Shaping a nanobody against high molecular weight rubredoxin

The target was high molecular weight rubredoxin from the Terrabacteria group, possibly a single domain of it: MDLEAKKKVLRSFTYGLYILTAQDGEEVAAGTVNWVTQASFQPPLIALGVKAESRLHALIERTGKLCLMTLAHDQKGIAQDFFKPTTREGDRLNGHPFAPSPTFGLPLLTELPYWLEAEVRHLYKGGDHSLVVAQVVEAGVRYEARPLVMWDTGWFYGG

The starting nanobody, numbered sequentially along its chain, was: EVQLQESGGGLVQAGGSLRLSCAASGRTDSINETGWFRQAPGKEREFVAEIYFSDDSTYYADSVKGRFTISRDNAKNTVYLQMNSLKPEDTAVYYCAAAMGDTHIFAYWGQGTQVTVSS

Folding the sequences together gives this model.
């Protein structure tokens, strides 16, 4: 396989940036992800890649529940804060305020404009990330914003 | 916060060699990958080489394979780019960048170091 071509092709995809959260009791995890797509209208499904050896993966697999939030165009600093391991101090994760989501009580970062809650329907363990297919069960709009796009960050996605 | 600093750039004759260094400071324990990139005037920034910290595996752009070698010294939190058999086409500002959390997203960048290869 031509590795330079493979990296170029995978970088040519349009990627958003999102915060993914999960929780089981006192155990919480939050992380920035970019491998997210809608996968069905009826039922309303999403598909996302989650690193197999991560706290997010463990909590999502164990509970079958997740919360996914869209970053606004001016929130790449928040995306950077969630490349780091999750730390909780009171009502803040990595310094950012959160509240329980309405259906599952998952960490919902209150600064972010769009969010959803989903139940896992399938988890495929084929690589260094699992493909998670989840059904949307609740969604909300906190405010209207242009979403953060990888291309506009000035970062480089390695493919 | 992670900070990256390049050094070792300069002017060199075609056929010569340079070694670039990328020193990392701050919260370096979450860095999973470091890469070298370059940008010539009027061109887009392009990938040169990368090293994965999990297994020290390396990848190179086709234009530099066999001439450039990326390596690291974990004790010094430093990544190197050994550039041999330099060509005028290698003239560019060279940047190091780091990715965290196995995301392959290079979100942390140095200021760059100029490499000029004269014929």
């Amino acid at each position: 396989m031509d590795l330079e071509a493979k990296k170029k092709v995978l970088r040519s995809f349009t990627y958003g940036l999102y915060i993914l959260t999960a929780q089981d009791g006192e155990e919480v995890a939050a992380g920035t992800v970019n491998w997210v797509t809608q996968a069905s209208f009826q039922p309303p499904l999403i598909a996302l890649g989650v690193k197999a050896e991560s706290r997010l993966h463990a909590l999502i697999e164990r509970t079958g529940k997740l919360c996914l939030m869209t970053l606004a165009h001016d929130q790449k600093g928040i995306a950077q804060d969630f490349f780091k391991p999750t730390t909780r101090e009171g009502d803040r994760l990595n310094g950012h305020p959160f509240a329980p989501s309405p259906t599952f009580g998952l960490p919902l970062l209150t600064e972010l404009p769009y969010w959803l809650e989903a139940e896992v329907r399938h988890l495929y363990k084929g690589g260094d990330h699992s493909l998670v297919v989840a059904q949307v069960v609740e969604a909300g709009v906190r405010y209207e914003a242009r979403p953060l796009v990888m291309w506009d960050t000035g970062w480089f996605y390695g493919g | 916060e992670v900070q990256l600093q390049e050094s070792g750039g300069g002017l060199v004759q075609a056929g010569g060699s340079l070694r670039l260094s990328c020193a990392a400071s701050g919260r370096t324990d979450s860095i999973n990958e470091t890469g070298w990139f370059r940008q010539a005037p009027g061109k887009e920034r392009e990938f040169v080489a990368e090293i994965y910290f999990s297994d020290d595996s390396t990848y190179y752009a086709d234009s530099v394979k066999g001439r450039f070698t990326i390596s690291r010294d974990n004790a010094k939190n430093t990544v190197y780019l050994q550039m041999n058999s330099l060509k005028p086409e290698d003239t560019a500002v060279y940047y190091c960048a780091a990715a965290m959390g196995d995301t392959h997203i290079f979100a942390y960048w140095g200021q760059g170091t100029q490499v000029t290869v004269s014929s």

All structures and changes in binding here were computed, not measured in a lab.

The first round changed isoleucine 105 to glycine and phenylalanine 106 to tryptophan, both in the binder's CDR3 loop. Ile105 had rested against the target's Phe83, Met150 and Trp155, while Phe106 lay against target Phe156 and paired backbones with it. Under these edits, predicted affinity fell sharply. The model could no longer place the binder reliably, and neither edit could be blamed alone.

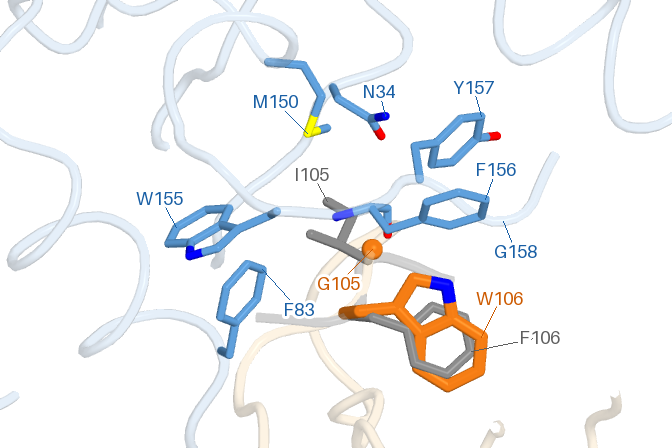
Isoleucine 105 to glycine and phenylalanine 106 to tryptophan, laid onto the parent's pose near target Phe83, Met150, Trp155 and Phe156, with old side chains gray, new ones orange and target residues blue. Only one of the repeated predictions is pictured each time, with dashes for its possible hydrogen bonds; the text follows the consensus of the predictions, so the two can differ.

Round two changed alanine 107 to glutamine in CDR3. The alanine had touched target Phe83 and Trp155, and its backbone hydrogen-bonded to target Gln80. Introduced into the binder, the edit compromised predicted affinity. Glutamine kept the aromatic contacts but lost the hydrogen bond, and gains elsewhere did not compensate. This spot probably suited a small side chain that let the backbone come close.

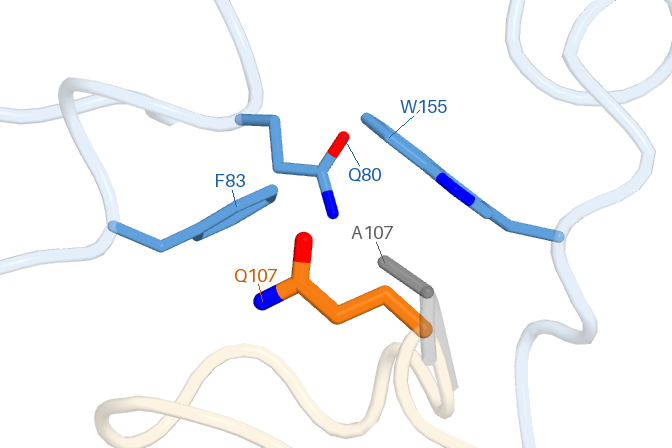
Alanine 107 to glutamine, with target Gln80, Phe83 and Trp155.

Round three changed phenylalanine 106 to valine, removing the ring that lay against target Phe156. In terms of predicted binding, this was a long step backward from the parent, still the starting design. No trustworthy arrangement of the complex emerged. A short, branched side chain presumably could not replace the broad contact between rings.

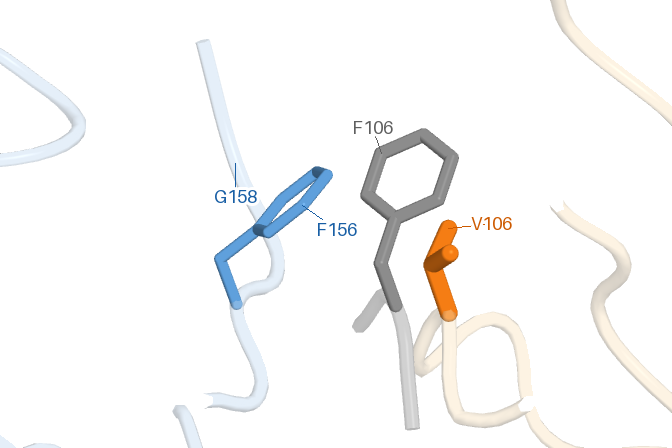
Phenylalanine 106 to valine, with target Phe156 and Gly158.

Round four changed phenylalanine 106 to tryptophan by itself, offering target Phe156 a larger ring. With the parent as the baseline, the edit lowered predicted affinity. Tryptophan kept both the contact and the backbone pairing with Phe156, and contacts appeared elsewhere, but the binder's Ala107 lost its hydrogen bond to target Gln80. The extra bulk may have nudged the loop, which would make phenylalanine the better fit between too little and too much.

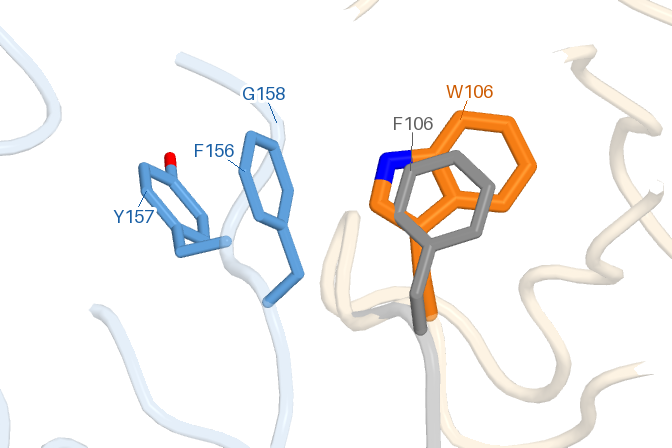
Phenylalanine 106 to tryptophan, with target Phe156, Tyr157 and Gly158.

Round five changed aspartate 102 to lysine and tyrosine 108 to arginine in CDR3. Asp102 had formed a salt bridge with target Lys51, and Tyr108 had only grazed target Gln80 and Phe83. The short version was likely much worse binding, as predicted. The binder's position became uncertain. Repulsion between the new lysine and Lys51 was plausible, but the arginine could also have been responsible.

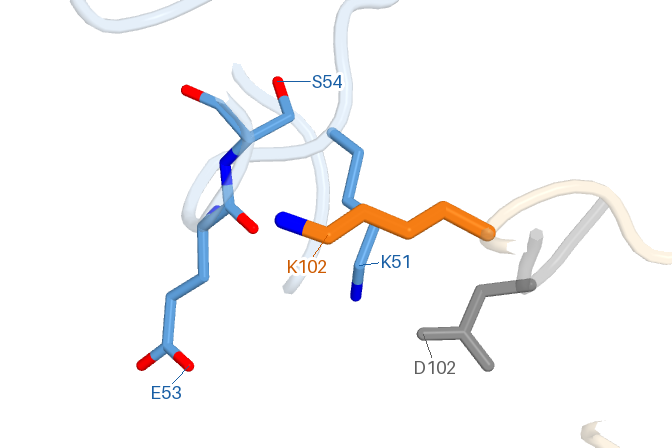
Aspartate 102 to lysine, laid onto the parent's pose, with target Lys51, Glu53 and Ser54.

Round six changed aspartate 102 to alanine, taking away the charge that paired with target Lys51. Predicted binding afterward was about the same, and the parent stayed. Alanine still touched Lys51, and its backbone gained a hydrogen bond to target His129. The salt bridge was apparently dispensable, perhaps because new contacts offset its loss.

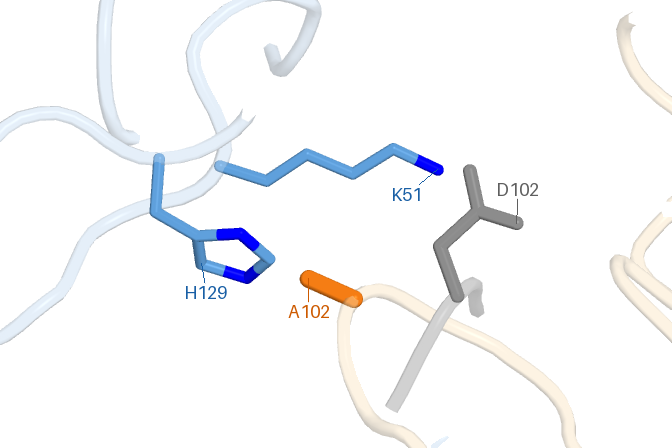
Aspartate 102 to alanine, with target Lys51 and His129.

Round seven changed aspartate 102 to glutamine, putting a longer, neutral side chain in place of the partner of target Lys51. Under this edit, predicted affinity moved upward, and the variant became the parent. Glutamine lay against the target's Val33, Val50, Lys51 and Leu56 and hydrogen-bonded to Ser54 and the backbone of Lys51, while its own backbone bonded to His129. Since alanine had also made that last bond, the gain probably came from glutamine's reach and its amide group.

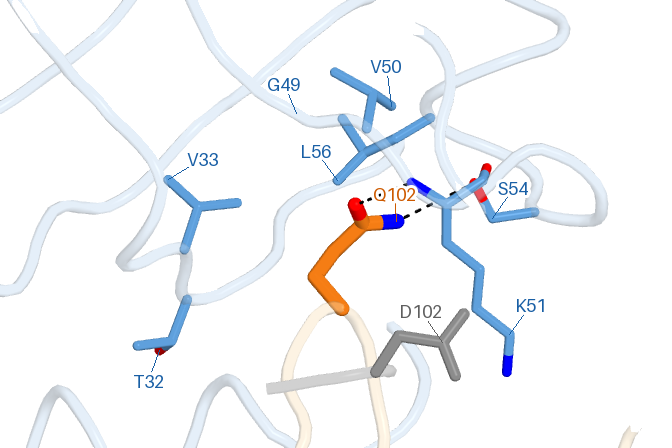
Aspartate 102 to glutamine, with the old binder laid onto the new pose, near target Val33, Val50, Lys51, Ser54 and Leu56.

Round eight changed isoleucine 105 to glycine alone. In this parent, the isoleucine touched target Asn34 as well as Phe83, Met150 and Trp155. The edit gave a predicted affinity that was severely compromised, and the model found no dependable way to seat the binder. Glycine likely left a hydrophobic hollow empty and loosened the loop, which may also explain much of the first round.

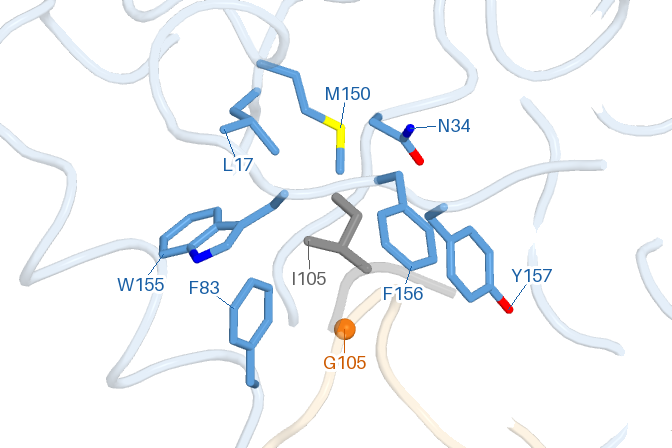
Isoleucine 105 to glycine, with target Asn34, Phe83, Met150 and Trp155.

Round nine changed methionine 100 to leucine and glycine 101 to tyrosine in CDR3. Met100 had touched target Phe83, and Gly101 had shared a backbone hydrogen bond with it. For predicted binding, the pair was a major retreat from the parent. Leucine made no lasting contact, and tyrosine leaned on target Phe83 and Pro85 without the backbone bond. The loop may have needed glycine's freedom to make that bond, though the edits were not tested separately.

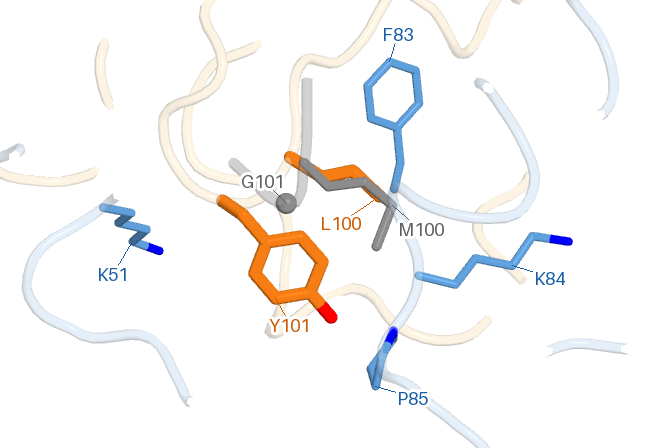
Methionine 100 to leucine and glycine 101 to tyrosine, with target Lys51, Phe83, Lys84 and Pro85.

Round ten changed threonine 103 to tyrosine in CDR3, where the threonine had touched target Val33 and Phe83. Relative to the parent, the edit raised predicted affinity, and it was carried forward alongside Gln102. Tyrosine spread across the target's Val33, Asn34, Trp35 and His129 and hydrogen-bonded to the backbone of Gly49. A long, flat ring with a polar tip seemed to suit this surface, enough to outweigh contacts lost elsewhere.

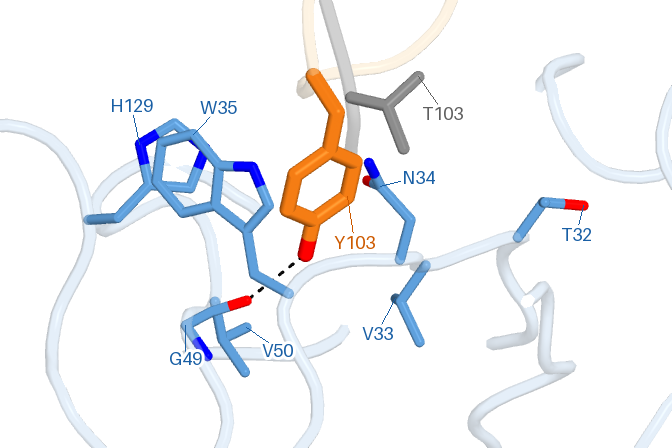
Threonine 103 to tyrosine, with target Val33, Asn34, Trp35, Gly49 and His129.

Round eleven changed tyrosine 103 to isoleucine, replacing the residue that reached target Trp35, His129 and Gly49. In short, the prediction was worse binding. Isoleucine touched target Thr32, Val33, Asn34 and Phe83, but gave up those farther contacts and the hydrogen bond. Hydrophobicity alone was apparently no substitute for tyrosine's length and hydroxyl.

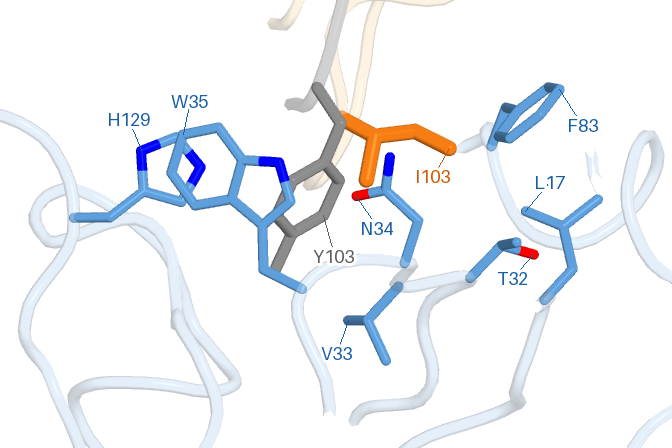
Tyrosine 103 to isoleucine, with target Thr32, Val33, Asn34, Trp35, Phe83 and His129.

Round twelve changed glutamate 33 to aspartate in CDR1 and tyrosine 52 to lysine in CDR2. Glu33 had made no consistent contact, while Tyr52 hydrogen-bonded to target Lys7. Predicted binding after these edits was stronger, and both entered the new parent. Neither new residue held a contact with the target, although the binder's Tyr103 now pressed against target Gly49 and its Tyr108 against target Gln80. The contacts did not really explain the gain, and neither edit could claim it alone.

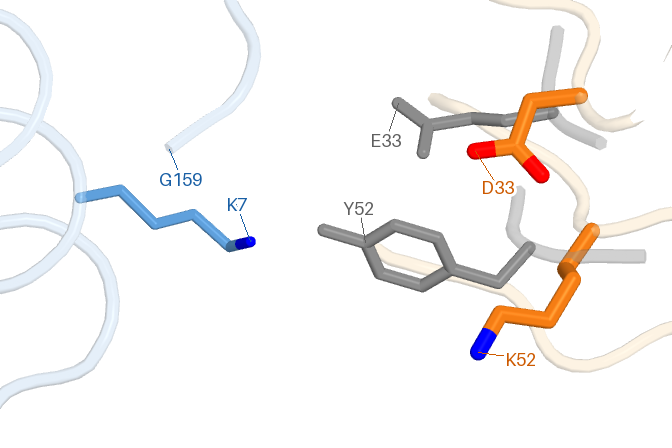
Glutamate 33 to aspartate and tyrosine 52 to lysine, with target Lys7 and Gly159.

Round thirteen changed glutamine 102 to histidine. By now the glutamine retained only its contact with target Lys51 and its backbone bond to target His129. Under this edit, predicted affinity hardly moved, and the parent stayed. Histidine made the same contacts, suggesting that with Tyr103 next door, either polar side chain could serve.

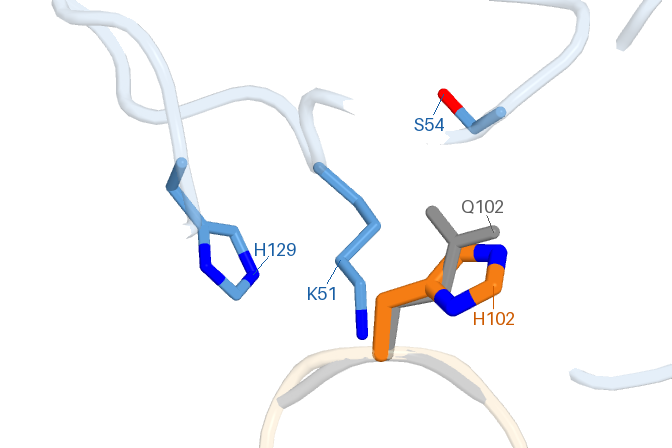
Glutamine 102 to histidine, with target Lys51, Ser54 and His129.

Round fourteen changed tyrosine 103 to leucine. The tyrosine had covered target Thr32 through Trp35 and His129, with its hydrogen bond to Gly49. Introduced into the binder, leucine left predicted affinity greatly compromised. Like isoleucine, it touched target Thr32, Val33, Asn34 and Phe83, probably lacking the reach for more. The binder's framework Arg45 also lost a hydrogen bond to the backbone of target Gly154, hinting at a wider shift.

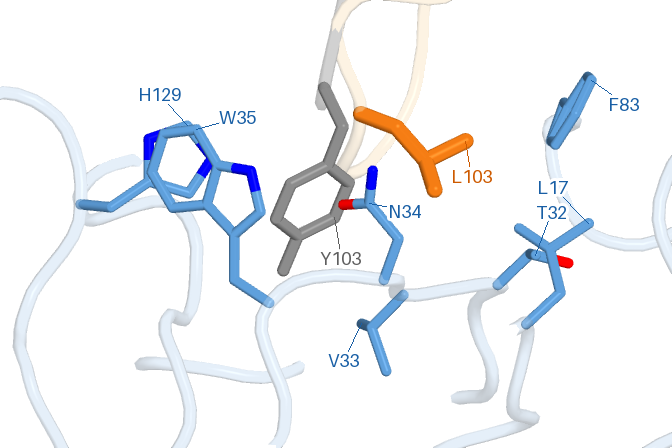
Tyrosine 103 to leucine, with target Thr32, Val33, Asn34, Trp35, Phe83 and His129.

Round fifteen changed methionine 100 to glutamate. The methionine had only brushed target Phe83 and Lys84. In terms of predicted binding, this was a large step back from the parent, with no reliable placement of the binder. Such light contacts did not account for the loss. Methionine may have supported the loop's shape, which would also fit the earlier variant carrying leucine.

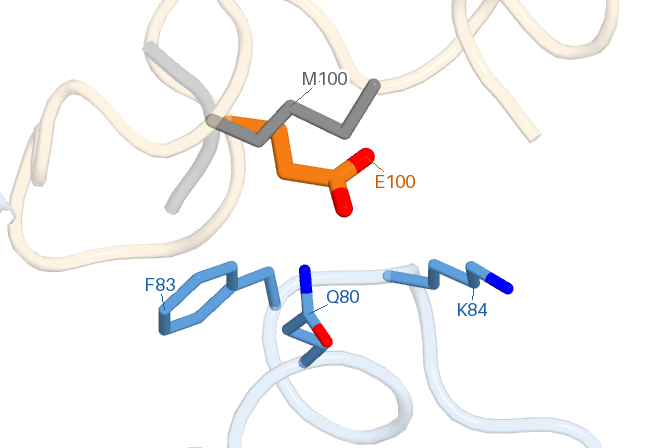
Methionine 100 to glutamate, with target Gln80, Phe83 and Lys84.

The best design was the one from round twelve, carrying Asp33, Lys52, Gln102 and Tyr103. It was predicted to bind far better than the start, with a confidently modelled interface.

Its sequence was: EVQLQESGGGLVQAGGSLRLSCAASGRTDSINDTGWFRQAPGKEREFVAEIKFSDDSTYYADSVKGRFTISRDNAKNTVYLQMNSLKPEDTAVYYCAAAMGQYHIFAYWGQGTQVTVSS

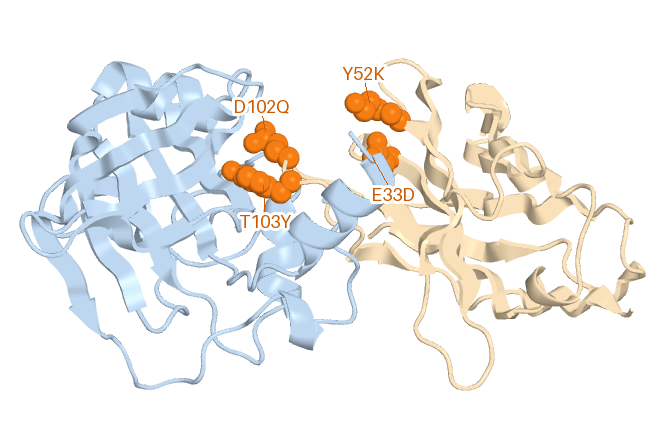
The final complex, with the target pale blue, the binder pale orange and the side chains that differ from the start as orange spheres.

So what did this target want? The predictions favored an interface carried by CDR3. On the binder, that meant hydrophobic Ile105 against target Phe83, Met150 and Trp155, and Phe106, neither smaller nor larger, against target Phe156, which framework Phe37, Phe47 and Trp109 also touched. They favored a small residue at 107, tyrosine at 103 reaching the backbone of target Gly49, and glutamine or histidine at 102 beside target Lys51, where a salt bridge was unnecessary. They also favored keeping Met100 and, less certainly, Gly101, while Asp33 and Lys52 were supported only as a pair.

The things to avoid, by these predictions, were stripping the side chain from 105, putting an aliphatic residue in place of the ring at 103 or 106, placing glutamate at 100, adding positive charges at 102 and 108 together, and introducing bulk that cost the loop its backbone hydrogen bonds to the target.